# Changes to a nanobody against a dinitrogenase cofactor biosynthesis protein

The target was the dinitrogenase iron-molybdenum cofactor biosynthesis protein from Methanosarcinales.

Target sequence: MKICATAESDNLDAAVAQHFGKSPYFIFVDSVTMEWEVVENPADRTEKGAGMQVAPILIERDVDLLITGKVGTNTSQILATAEIKVVQGVTGSVREALEEHKKMWTE

Starting nanobody, numbered sequentially along the chain: EVQLVESGGGLVQPGGSLRLSCAASGGDSSINSMGWFRQAPGKEREFVAAINVREGLTAYADSVKGRFTISADNSKNTAYLQMNSLKPEDTAVYYCAKLGYGSRRDWGQGTLVTVSS

In silico complex, binder last:
């Protein structure tokens, strides 16, 4: 499973960012190898609809699961169309979030 | 295994239209979550459109919104991409792929679309 977490900085100990489209960083994790890669958010984070600009990146990277604070309604529809599961309301570090939700990809 | 075959590409003038087809066969060939992607020479493959039939959802890249329409016909196990108001920047090889959990992006040969005067 390929996982994306929104992050306030460039490592797994970063806090999960609370707004999907405005997140400074995205951390992509391979649930089989636990290898991870950080991508700085390429979207204009000050514009309305930043989540709509970022969602295609998740689709192109074959993301199966998004871990984040909040996702807007329109962005949520794009992710659902691509069968990307979304866990909202996540707090704490990305590392903690991955551990707390690992049952979603170990089954 | 499900096999996907793209068709319908060709040469078209700017402002013209084409309809691409993605036919699924073998395995469980029913259409649910399918996407169209494209790759221009020297560029990375990019997302174009997706459909989820069961949920009745569609999604489009900003660059094609209002010009392209994705649809599916489950009686024919085929997804379609209707491309209108074509521009030179739409020139690319177009690929379809099954989306969803556990899917791999096993790219086929694609279908070439050339938009040129």
């Amino acid at each position: 499973m390929k996982i994306c977490a929104t992050a306030e900085s460039d490592n797994l100990d970063a806090a999960v960012a609370q707004h999907f489209g405005k997140s400074p960083y995205f951390i992509f994790v391979d649930s089989v190898t636990m290898e991870w890669e950080v991508v700085e958010n390429p979207a204009d984070r000050t514009e309305k609809g930043a989540g709509m600009q970022v969602a295609p990146i998740l689709i192109e990277r074959d993301v199966d699961l998004l871990i984040t604070g909040k996702v807007g309604t329109n962005t949520s529809q794009i992710l659902a169309t691509a069968e990307i599961k979304v866990v909202q309301g996540v707090t704490g570090s990305v590392r903690e979030a991955l551990e707390e939700h690992k049952k979603m990809w170990t089954e | 295994e499900v096999q996907l075959v793209e068709s319908g590409g060709g040469l078209v003038q700017p402002g013209g239209s084409l309809r691409l087809s993605c036919a699924a066969s073998g395995g469980d060939s029913s259409i649910n979550s399918m996407g169209w992607f494209r790759q221009a020479p020297g560029k990375e493959r990019e997302f174009v459109a997706a459909i989820n039939v069961r949920e009745g959802l569609t999604a489009y890249a900003d660059s094609v919104k209002g010009r392209f329409t994705i649809s599916a016909d489950n009686s024919k196990n085929t997804a379609y991409l209707q491309m209108n108001s074509l521009k030179p920047e739409d020139t690319a090889v177009y690929y379809c792929a099954k989306l969803g959990y556990g899917s791999r992006r096993d790219w086929g040969q694609g279908t070439l679309v050339t938009v040129s005067s």

Every structure and binding effect described here was computed, and none was measured.

## 1. L99M+Y101F

In the binder's CDR3, L99 rested against target A82, and Y101 against target M1 and D64. Predicted affinity fell with the two changes, so the starting design remained the template.

M99 reached target I59 as well as A82, while F101 only grazed target D64 and E83. Methionine's extra reach apparently did not pay off, although either change could have caused the loss.

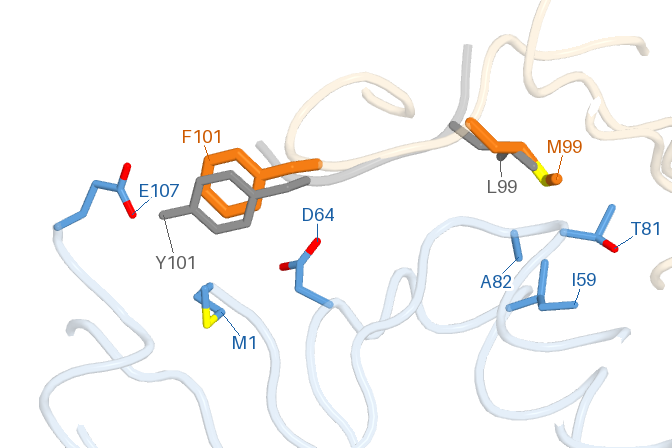
L99M and Y101F near target M1, I59, D64 and A82, with old side chains in gray, new ones in orange and target residues in blue. Each close-up shows one of several predicted models, with close polar atoms joined by dashes; some don't hold up in repeat predictions, and the text doesn't count them.

## 2. S33N+N52T+L99F

S33 in CDR1 hydrogen-bonded to the backbone of target T81 and lay against E83. N52 in CDR2 touched target T81, and L99 touched target A82. This candidate was expected to be a weaker binder than the template.

It could not be placed reliably on the target, leaving its contacts unknown. Larger side chains at binder positions 33 and 99 may have crowded the end of the target helix.

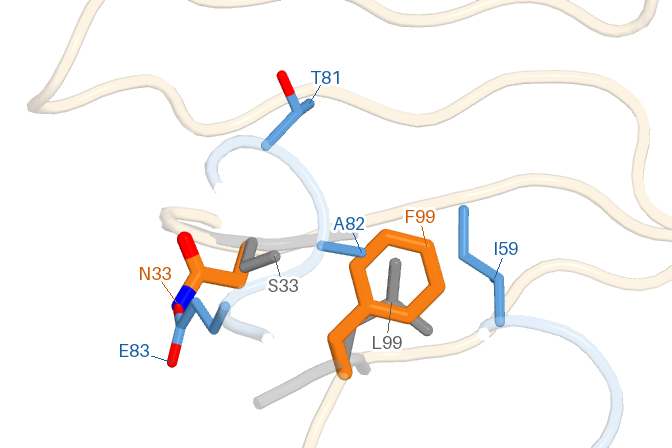
L99F and S33N, overlaid on the template's pose, with target I59, T81, A82 and E83.

## 3. V53R+L57T

Both positions lay in CDR2, where V53 had no lasting target contact and L57 leaned on target Q77, A80 and T81. The pair was predicted to be helpful, and this candidate became the template.

T57 formed a hydrogen bond to target T81, and binder S33 gained one to target E83. R53 found no steady partner. A short hydroxyl-bearing side chain plausibly suited the target's threonine, although the two changes were not tested separately.

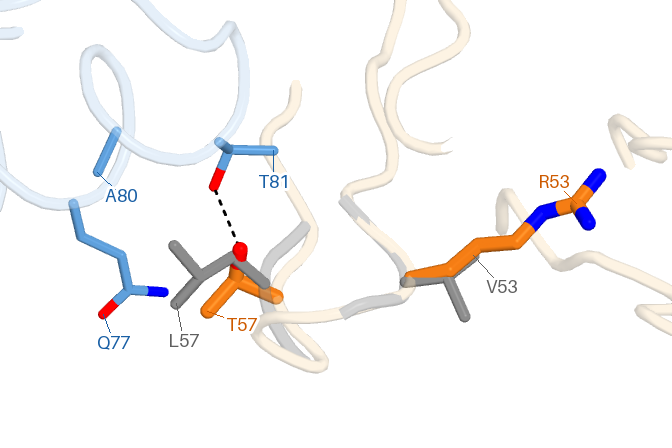
L57T and V53R, shown with target Q77, A80 and T81.

## 4. S33Y+Y101F+R105K

Binder S33 hydrogen-bonded to target T81 and E83, Y101 touched target M1 and D64, and R105 in CDR3 formed a salt bridge with target D62. Predicted affinity fell sharply, and the changes were dropped.

No dependable binding arrangement emerged. A tyrosine ring may have been too large for the serine's place, and lysine, though still positive, offers fewer hydrogen-bonding options than arginine.

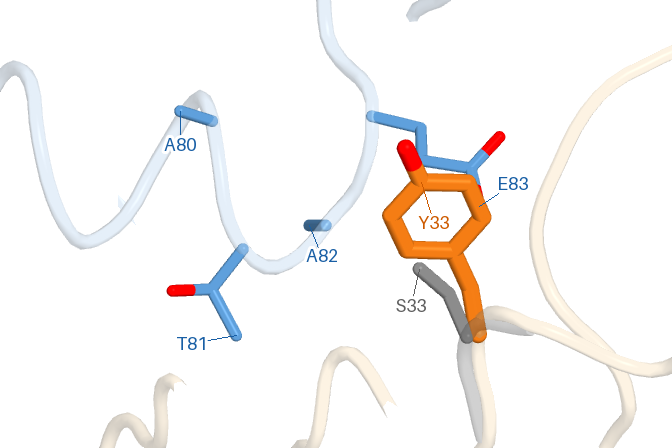
S33Y, superimposed on the template's pose, beside target A80, T81, A82 and E83.

## 5. N52I+Y101D+R105F

The template's N52 sat against target T81, its Y101 against target M1 and D64, and its R105 paired with target D62. Together the changes were expected to reduce affinity greatly.

The modelled complex was too uncertain to interpret. Phenylalanine cannot form a salt bridge, and the new aspartate may have been repelled by the acidic target loop carrying D62 and D64.

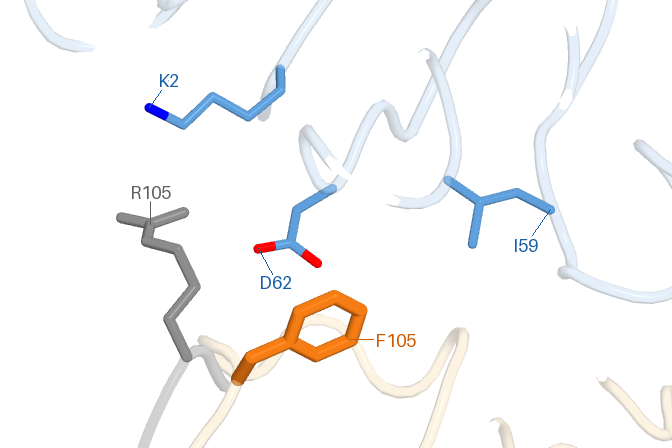
R105F, placed in the template's pose, near target K2, I59 and D62.

## 6. T57N+Y101N+G102K

T57 held a hydrogen bond to target T81. In CDR3, Y101 contacted target M1 and D64, and G102 brushed D64. The result was a drop in predicted affinity, and the template was kept.

N57 still touched target T81 but made no hydrogen bond, and binder A59 lost its contact with that residue. N101 only skimmed target D64 and E83, while K102 found no partner despite the nearby acids. A looser fit around T81 may have contributed.

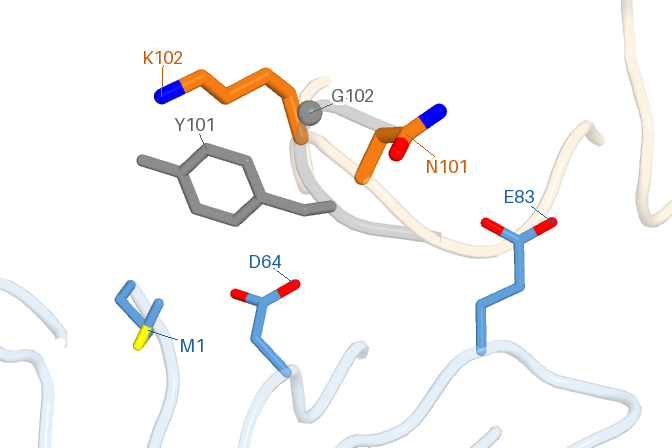
Y101N and G102K with target M1, D64 and E83.

## 7. T57A+L99Q

These changes replaced T57, hydrogen-bonded to target T81, and L99, which covered target A82. They were predicted to be very harmful.

The binder's position was left unresolved. Alanine lacks the hydroxyl for the T81 bond, and glutamine would bring a polar amide to the methyl group of A82, so neighbouring contacts may have weakened together.

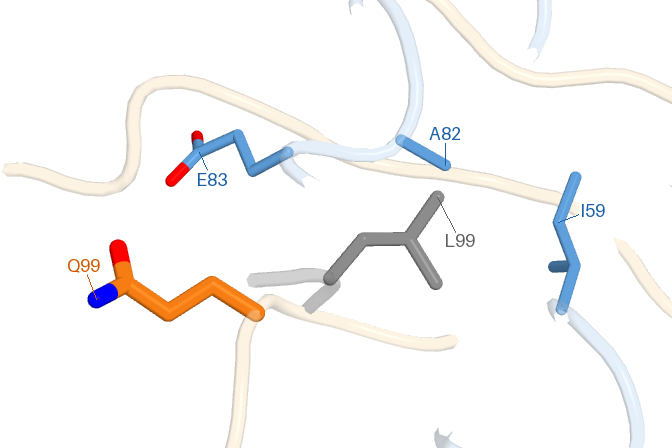
L99Q, overlaid on the template's pose, with target I59, A82 and E83.

## 8. A50L+Y101H

A50 in CDR2 made only glancing contact with target T81, while Y101 lay against target M1 and D64. A much weaker binder was expected from this pair.

No trustworthy contacts could be assigned. Position 50 lay among binder residues that met the target helices, so leucine may have needed more room than was available, though the histidine could also have mattered.

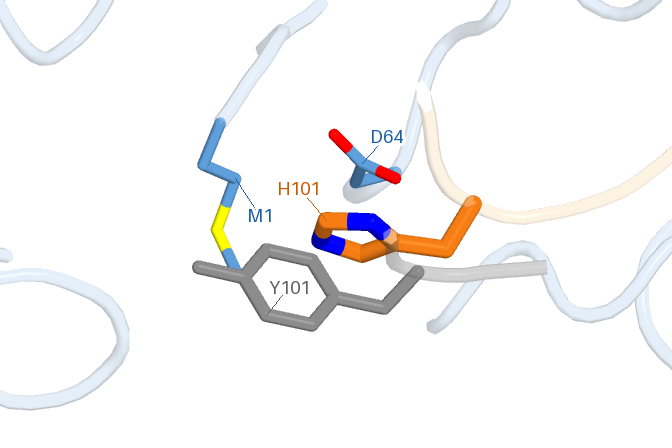
Y101H beside target M1 and D64.

## 9. S33N+A50V+T58Q

S33 bonded to target T81 and E83. In CDR2, A50 and T58 both lightly touched target T81, and T58 also brushed target Q77. Predicted affinity fell steeply.

The prediction did not settle on a binding geometry. All three changes enlarged side chains around target T81, which suggested crowding without showing which change was responsible.

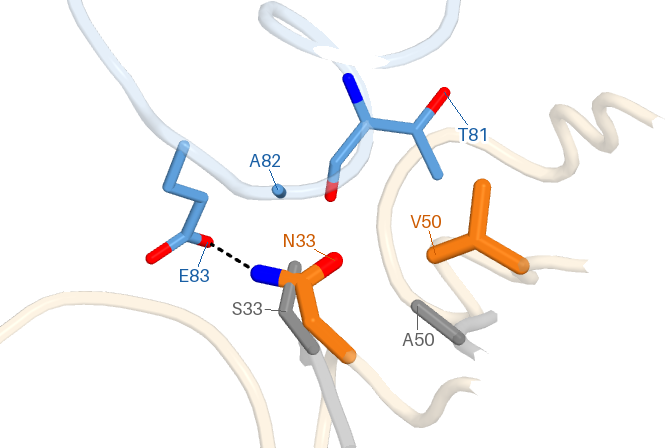
S33N and A50V near target T81, A82 and E83.

## 10. I51V+Y101R

I51 in CDR2 was in marginal contact with target T81, and Y101 rested on target M1 and D64. The changes were expected to reduce affinity and were not kept.

V51 remained marginal, and R101 only grazed target M1, D64 and E83, forming no salt bridge. Binder S33 lost a hydrogen bond to target E83, and framework F47 lost both its backbone hydrogen bond and its packing with target E60. The cost may therefore have come from a disturbance elsewhere in the interface.

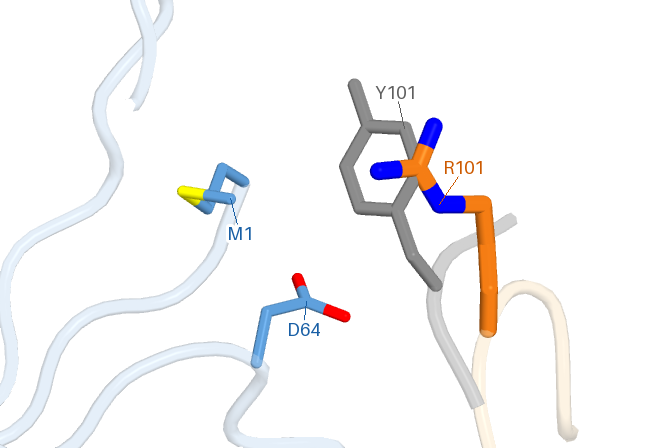
Y101R with target M1 and D64.

## 11. T57I+R105G

T57 supplied a hydrogen bond to target T81, and R105 the salt bridge to target D62. Replacing both was predicted to be harmful.

I57 lay against target A80 and T81, G105 had no stable contact, and the binder shifted. In its framework, R45 gained a salt bridge to target E60, F37 traded target E60 for P56, and F47 left target P56 and I59 for I78. The new arrangement apparently did not make up for the lost polar links.

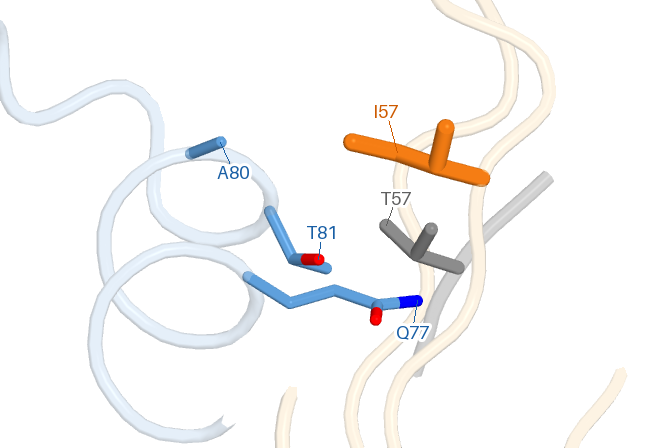
T57I beside target Q77, A80 and T81.

## 12. N32Y+Y101D+R105F

N32 in CDR1 hydrogen-bonded to target E83, Y101 touched target M1 and D64, and R105 paired with target D62. This candidate was expected to be a far weaker binder.

Its placement on the target was unreliable. It shared Y101D+R105F with candidate 5 and fared similarly, consistent with a penalty for removing the salt bridge while adding negative charge near an acidic loop.

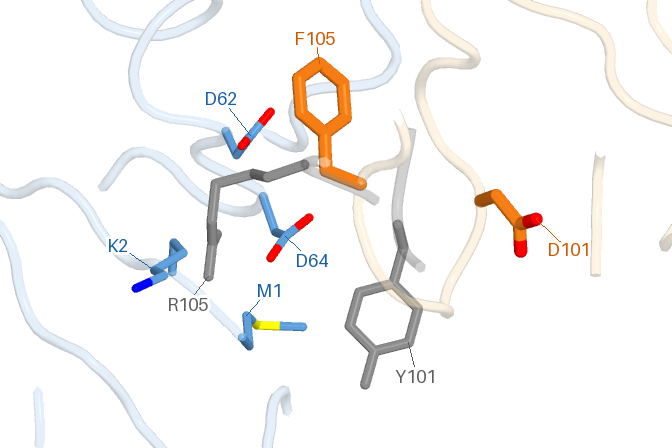
R105F and Y101D, superimposed on the template's pose, with target M1, K2, D62 and D64.

## 13. S33W+A50K+G102S

Three small binder residues were changed: S33, bonded to target T81 and E83; A50, just touching T81; and G102, just touching target D64. Predicted affinity fell by a wide margin.

No credible complex was obtained. Tryptophan and lysine probably overfilled the space around target T81, in line with the earlier enlargements at binder positions 33 and 50.

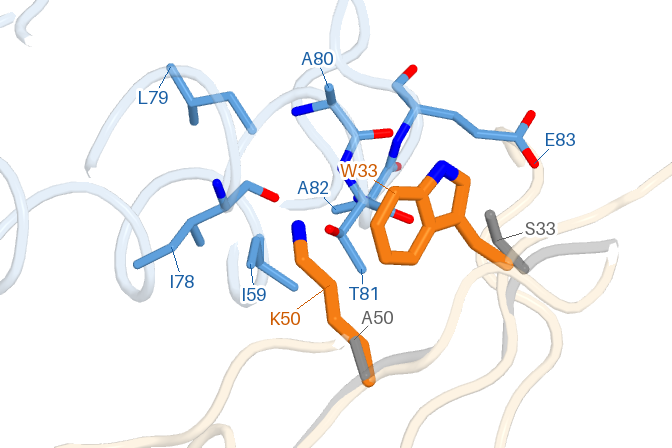
S33W and A50K, placed in the template's pose, with target I59 and I78 through E83.

## 14. S29G+Y101G+R104N

Neither S29 in CDR1 nor R104 in CDR3 had a steady target contact, whereas Y101 lay against target M1 and D64. Predicted affinity rose, and all three changes entered the template.

G29 made no lasting contact, G101 grazed target E83, and N104 grazed target D62. Binder S33 lost a hydrogen bond to E83. These contacts did not explain the gain, but they showed that the tyrosine was dispensable in this combination. Glycine may have let CDR3 adopt a shape that the other replacements at 101 did not allow.

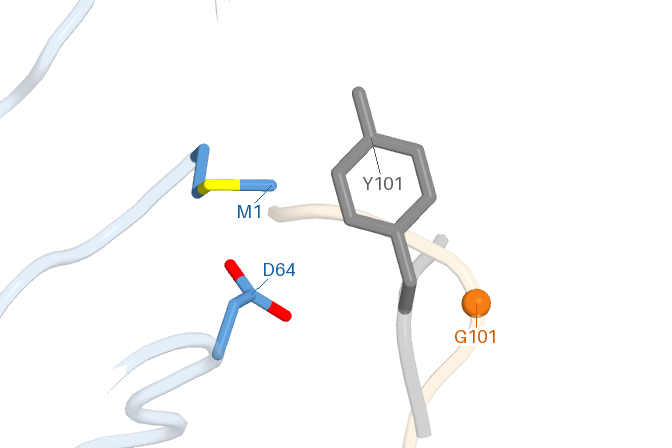
Y101G near target M1 and D64.

## 15. T57L+G102R

In the new template, T57 still hydrogen-bonded to target T81, and G102 brushed target D64. The two changes were expected to reduce affinity.

L57 touched target A80 and T81 without the hydrogen bond, and R102 engaged nothing consistently, although binder S33 regained a bond to target E83. Either the lost hydroxyl or the replacement of a flexible glycine with a long, charged side chain could have been responsible.

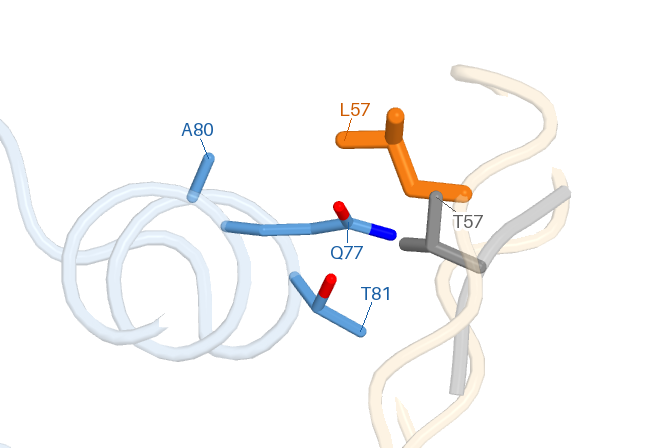
T57L with target Q77, A80 and T81.

## 16. N32D+S33R+N52G

Binder N32 now only skimmed target E83. S33 lay against that glutamate, and both S33 and N52 hydrogen-bonded to the backbone of target T81. The combination was predicted to be severely harmful.

The binder could not be positioned with any certainty. Bonds to a backbone demand precise reach, which arginine would probably overshoot and glycine has no side chain to provide. D32 may also have repelled target E83.

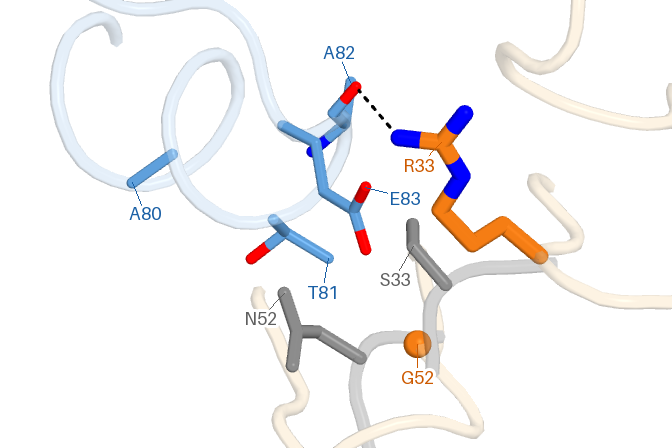
S33R and N52G, overlaid on the template's pose, beside target A80, T81, A82 and E83.

## 17. R54K+G102R+N104R

R54 in CDR2 had no regular target partner, while G102 and N104 lightly touched target D64 and D62, respectively. A large fall in predicted affinity followed.

K54 and R102 made no steady contact, and R104 only grazed target D62. Binder F47 lost its hold on target E60, and A59 lost target T81. New contacts joined binder F47 to target I78, binder W107 to target E60, and binder S33 to target E83. The added arginines may have unsettled the interface while earning no salt bridge.

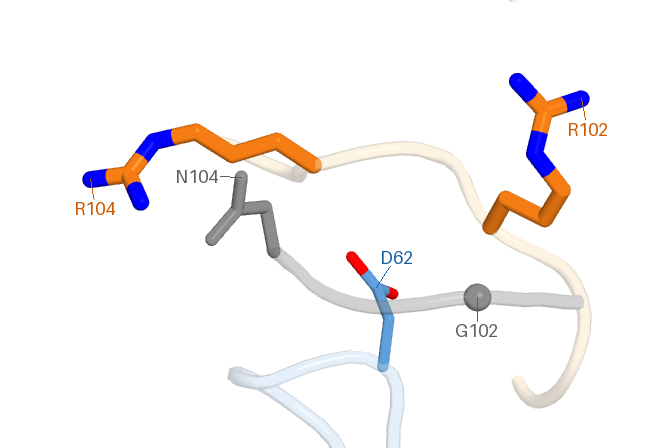
N104R and G102R near target D62, with the old binder laid onto the new pose.

## 18. D28G+G29S+T57L

D28 and G29 in CDR1 had no persistent target contacts, and T57 was bonded to target T81. These changes were predicted to be harmless, with affinity about level, and the template stayed as it was.

G28 and S29 also lacked steady contacts, while L57 spread across target Q77, A80 and T81. Binder S33 gained hydrogen bonds to target E83, and N52 gained one to the backbone of target A80, possibly offsetting the lost bond. Leucine was thus tolerable here, hinting that G102R had contributed to the loss in candidate 15.

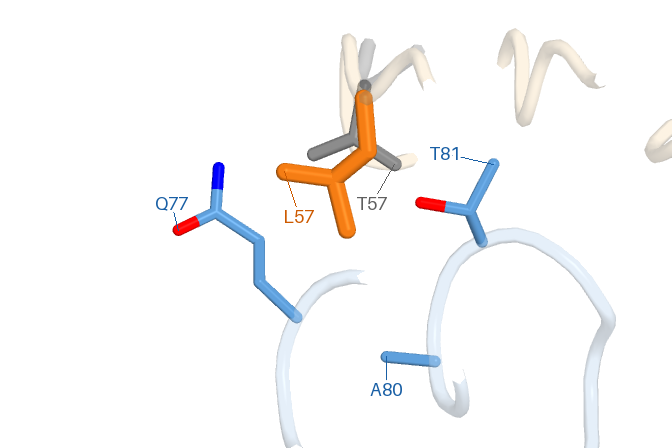
T57L beside target Q77, A80 and T81.

## 19. S30D+R54K+G102S

S30 in CDR1 and R54 in CDR2 had no stable target contacts, and G102 just reached target D64. The changes were expected to enhance affinity, and the candidate became the template.

None of the new residues held a steady contact, but the backbone of binder S33 gained a hydrogen bond to target E83. An indirect effect on loop shape was plausible, though no single change could be credited.

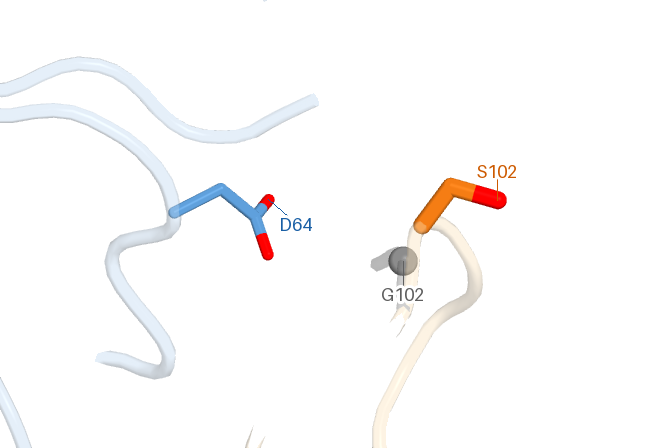
G102S with target D64.

## The final design and what the target favored

Candidate 19 was the best design overall and was expected to be a far stronger binder than the start. It carried S29G+S30D+V53R+R54K+L57T+Y101G+G102S+R104N, and its interface was predicted with confidence.

Final sequence: EVQLVESGGGLVQPGGSLRLSCAASGGDGDINSMGWFRQAPGKEREFVAAINRKEGTTAYADSVKGRFTISADNSKNTAYLQMNSLKPEDTAVYYCAKLGGSSNRDWGQGTLVTVSS

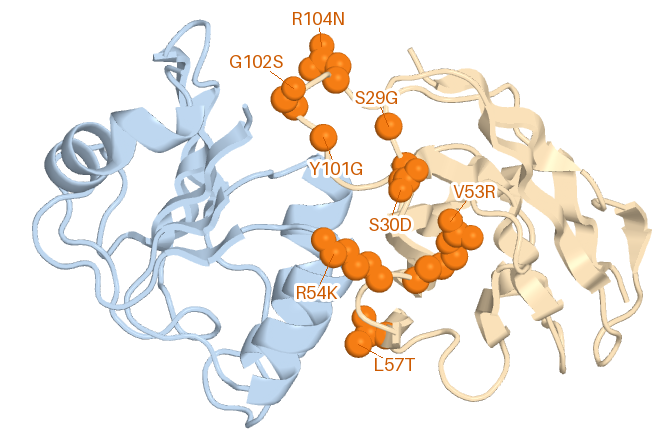
The whole final complex, with the target in pale blue, the binder in pale orange and side chains that differ from the start as orange spheres.

The predictions favored small or short polar side chains around target T81. Binder S33 and N52 hydrogen-bonded to its backbone, T57 bonded to it while touching target Q77, and A59 fitted against target I78 and T81. Position 57 had some latitude, since leucine was tolerated in one combination.

Nonpolar contact came from binder L99 on target A82 and from framework F37 and F47 on the target helix bearing P56, I59 and E60. Neither phenylalanine was varied. Binder R105 supplied the salt bridge to target D62 and a hydrogen bond to the backbone of target I59. Every candidate that replaced L99 or R105 lost predicted affinity, though always alongside other changes.

Overall, the predictions favored keeping that leucine, that arginine and the compact polar cluster, with small residues at binder positions 101 and 102. They disfavored combinations that enlarged position 33 or 50, replaced N52, or added positive side chains at 101, 102 or 104, even with acidic target residues nearby.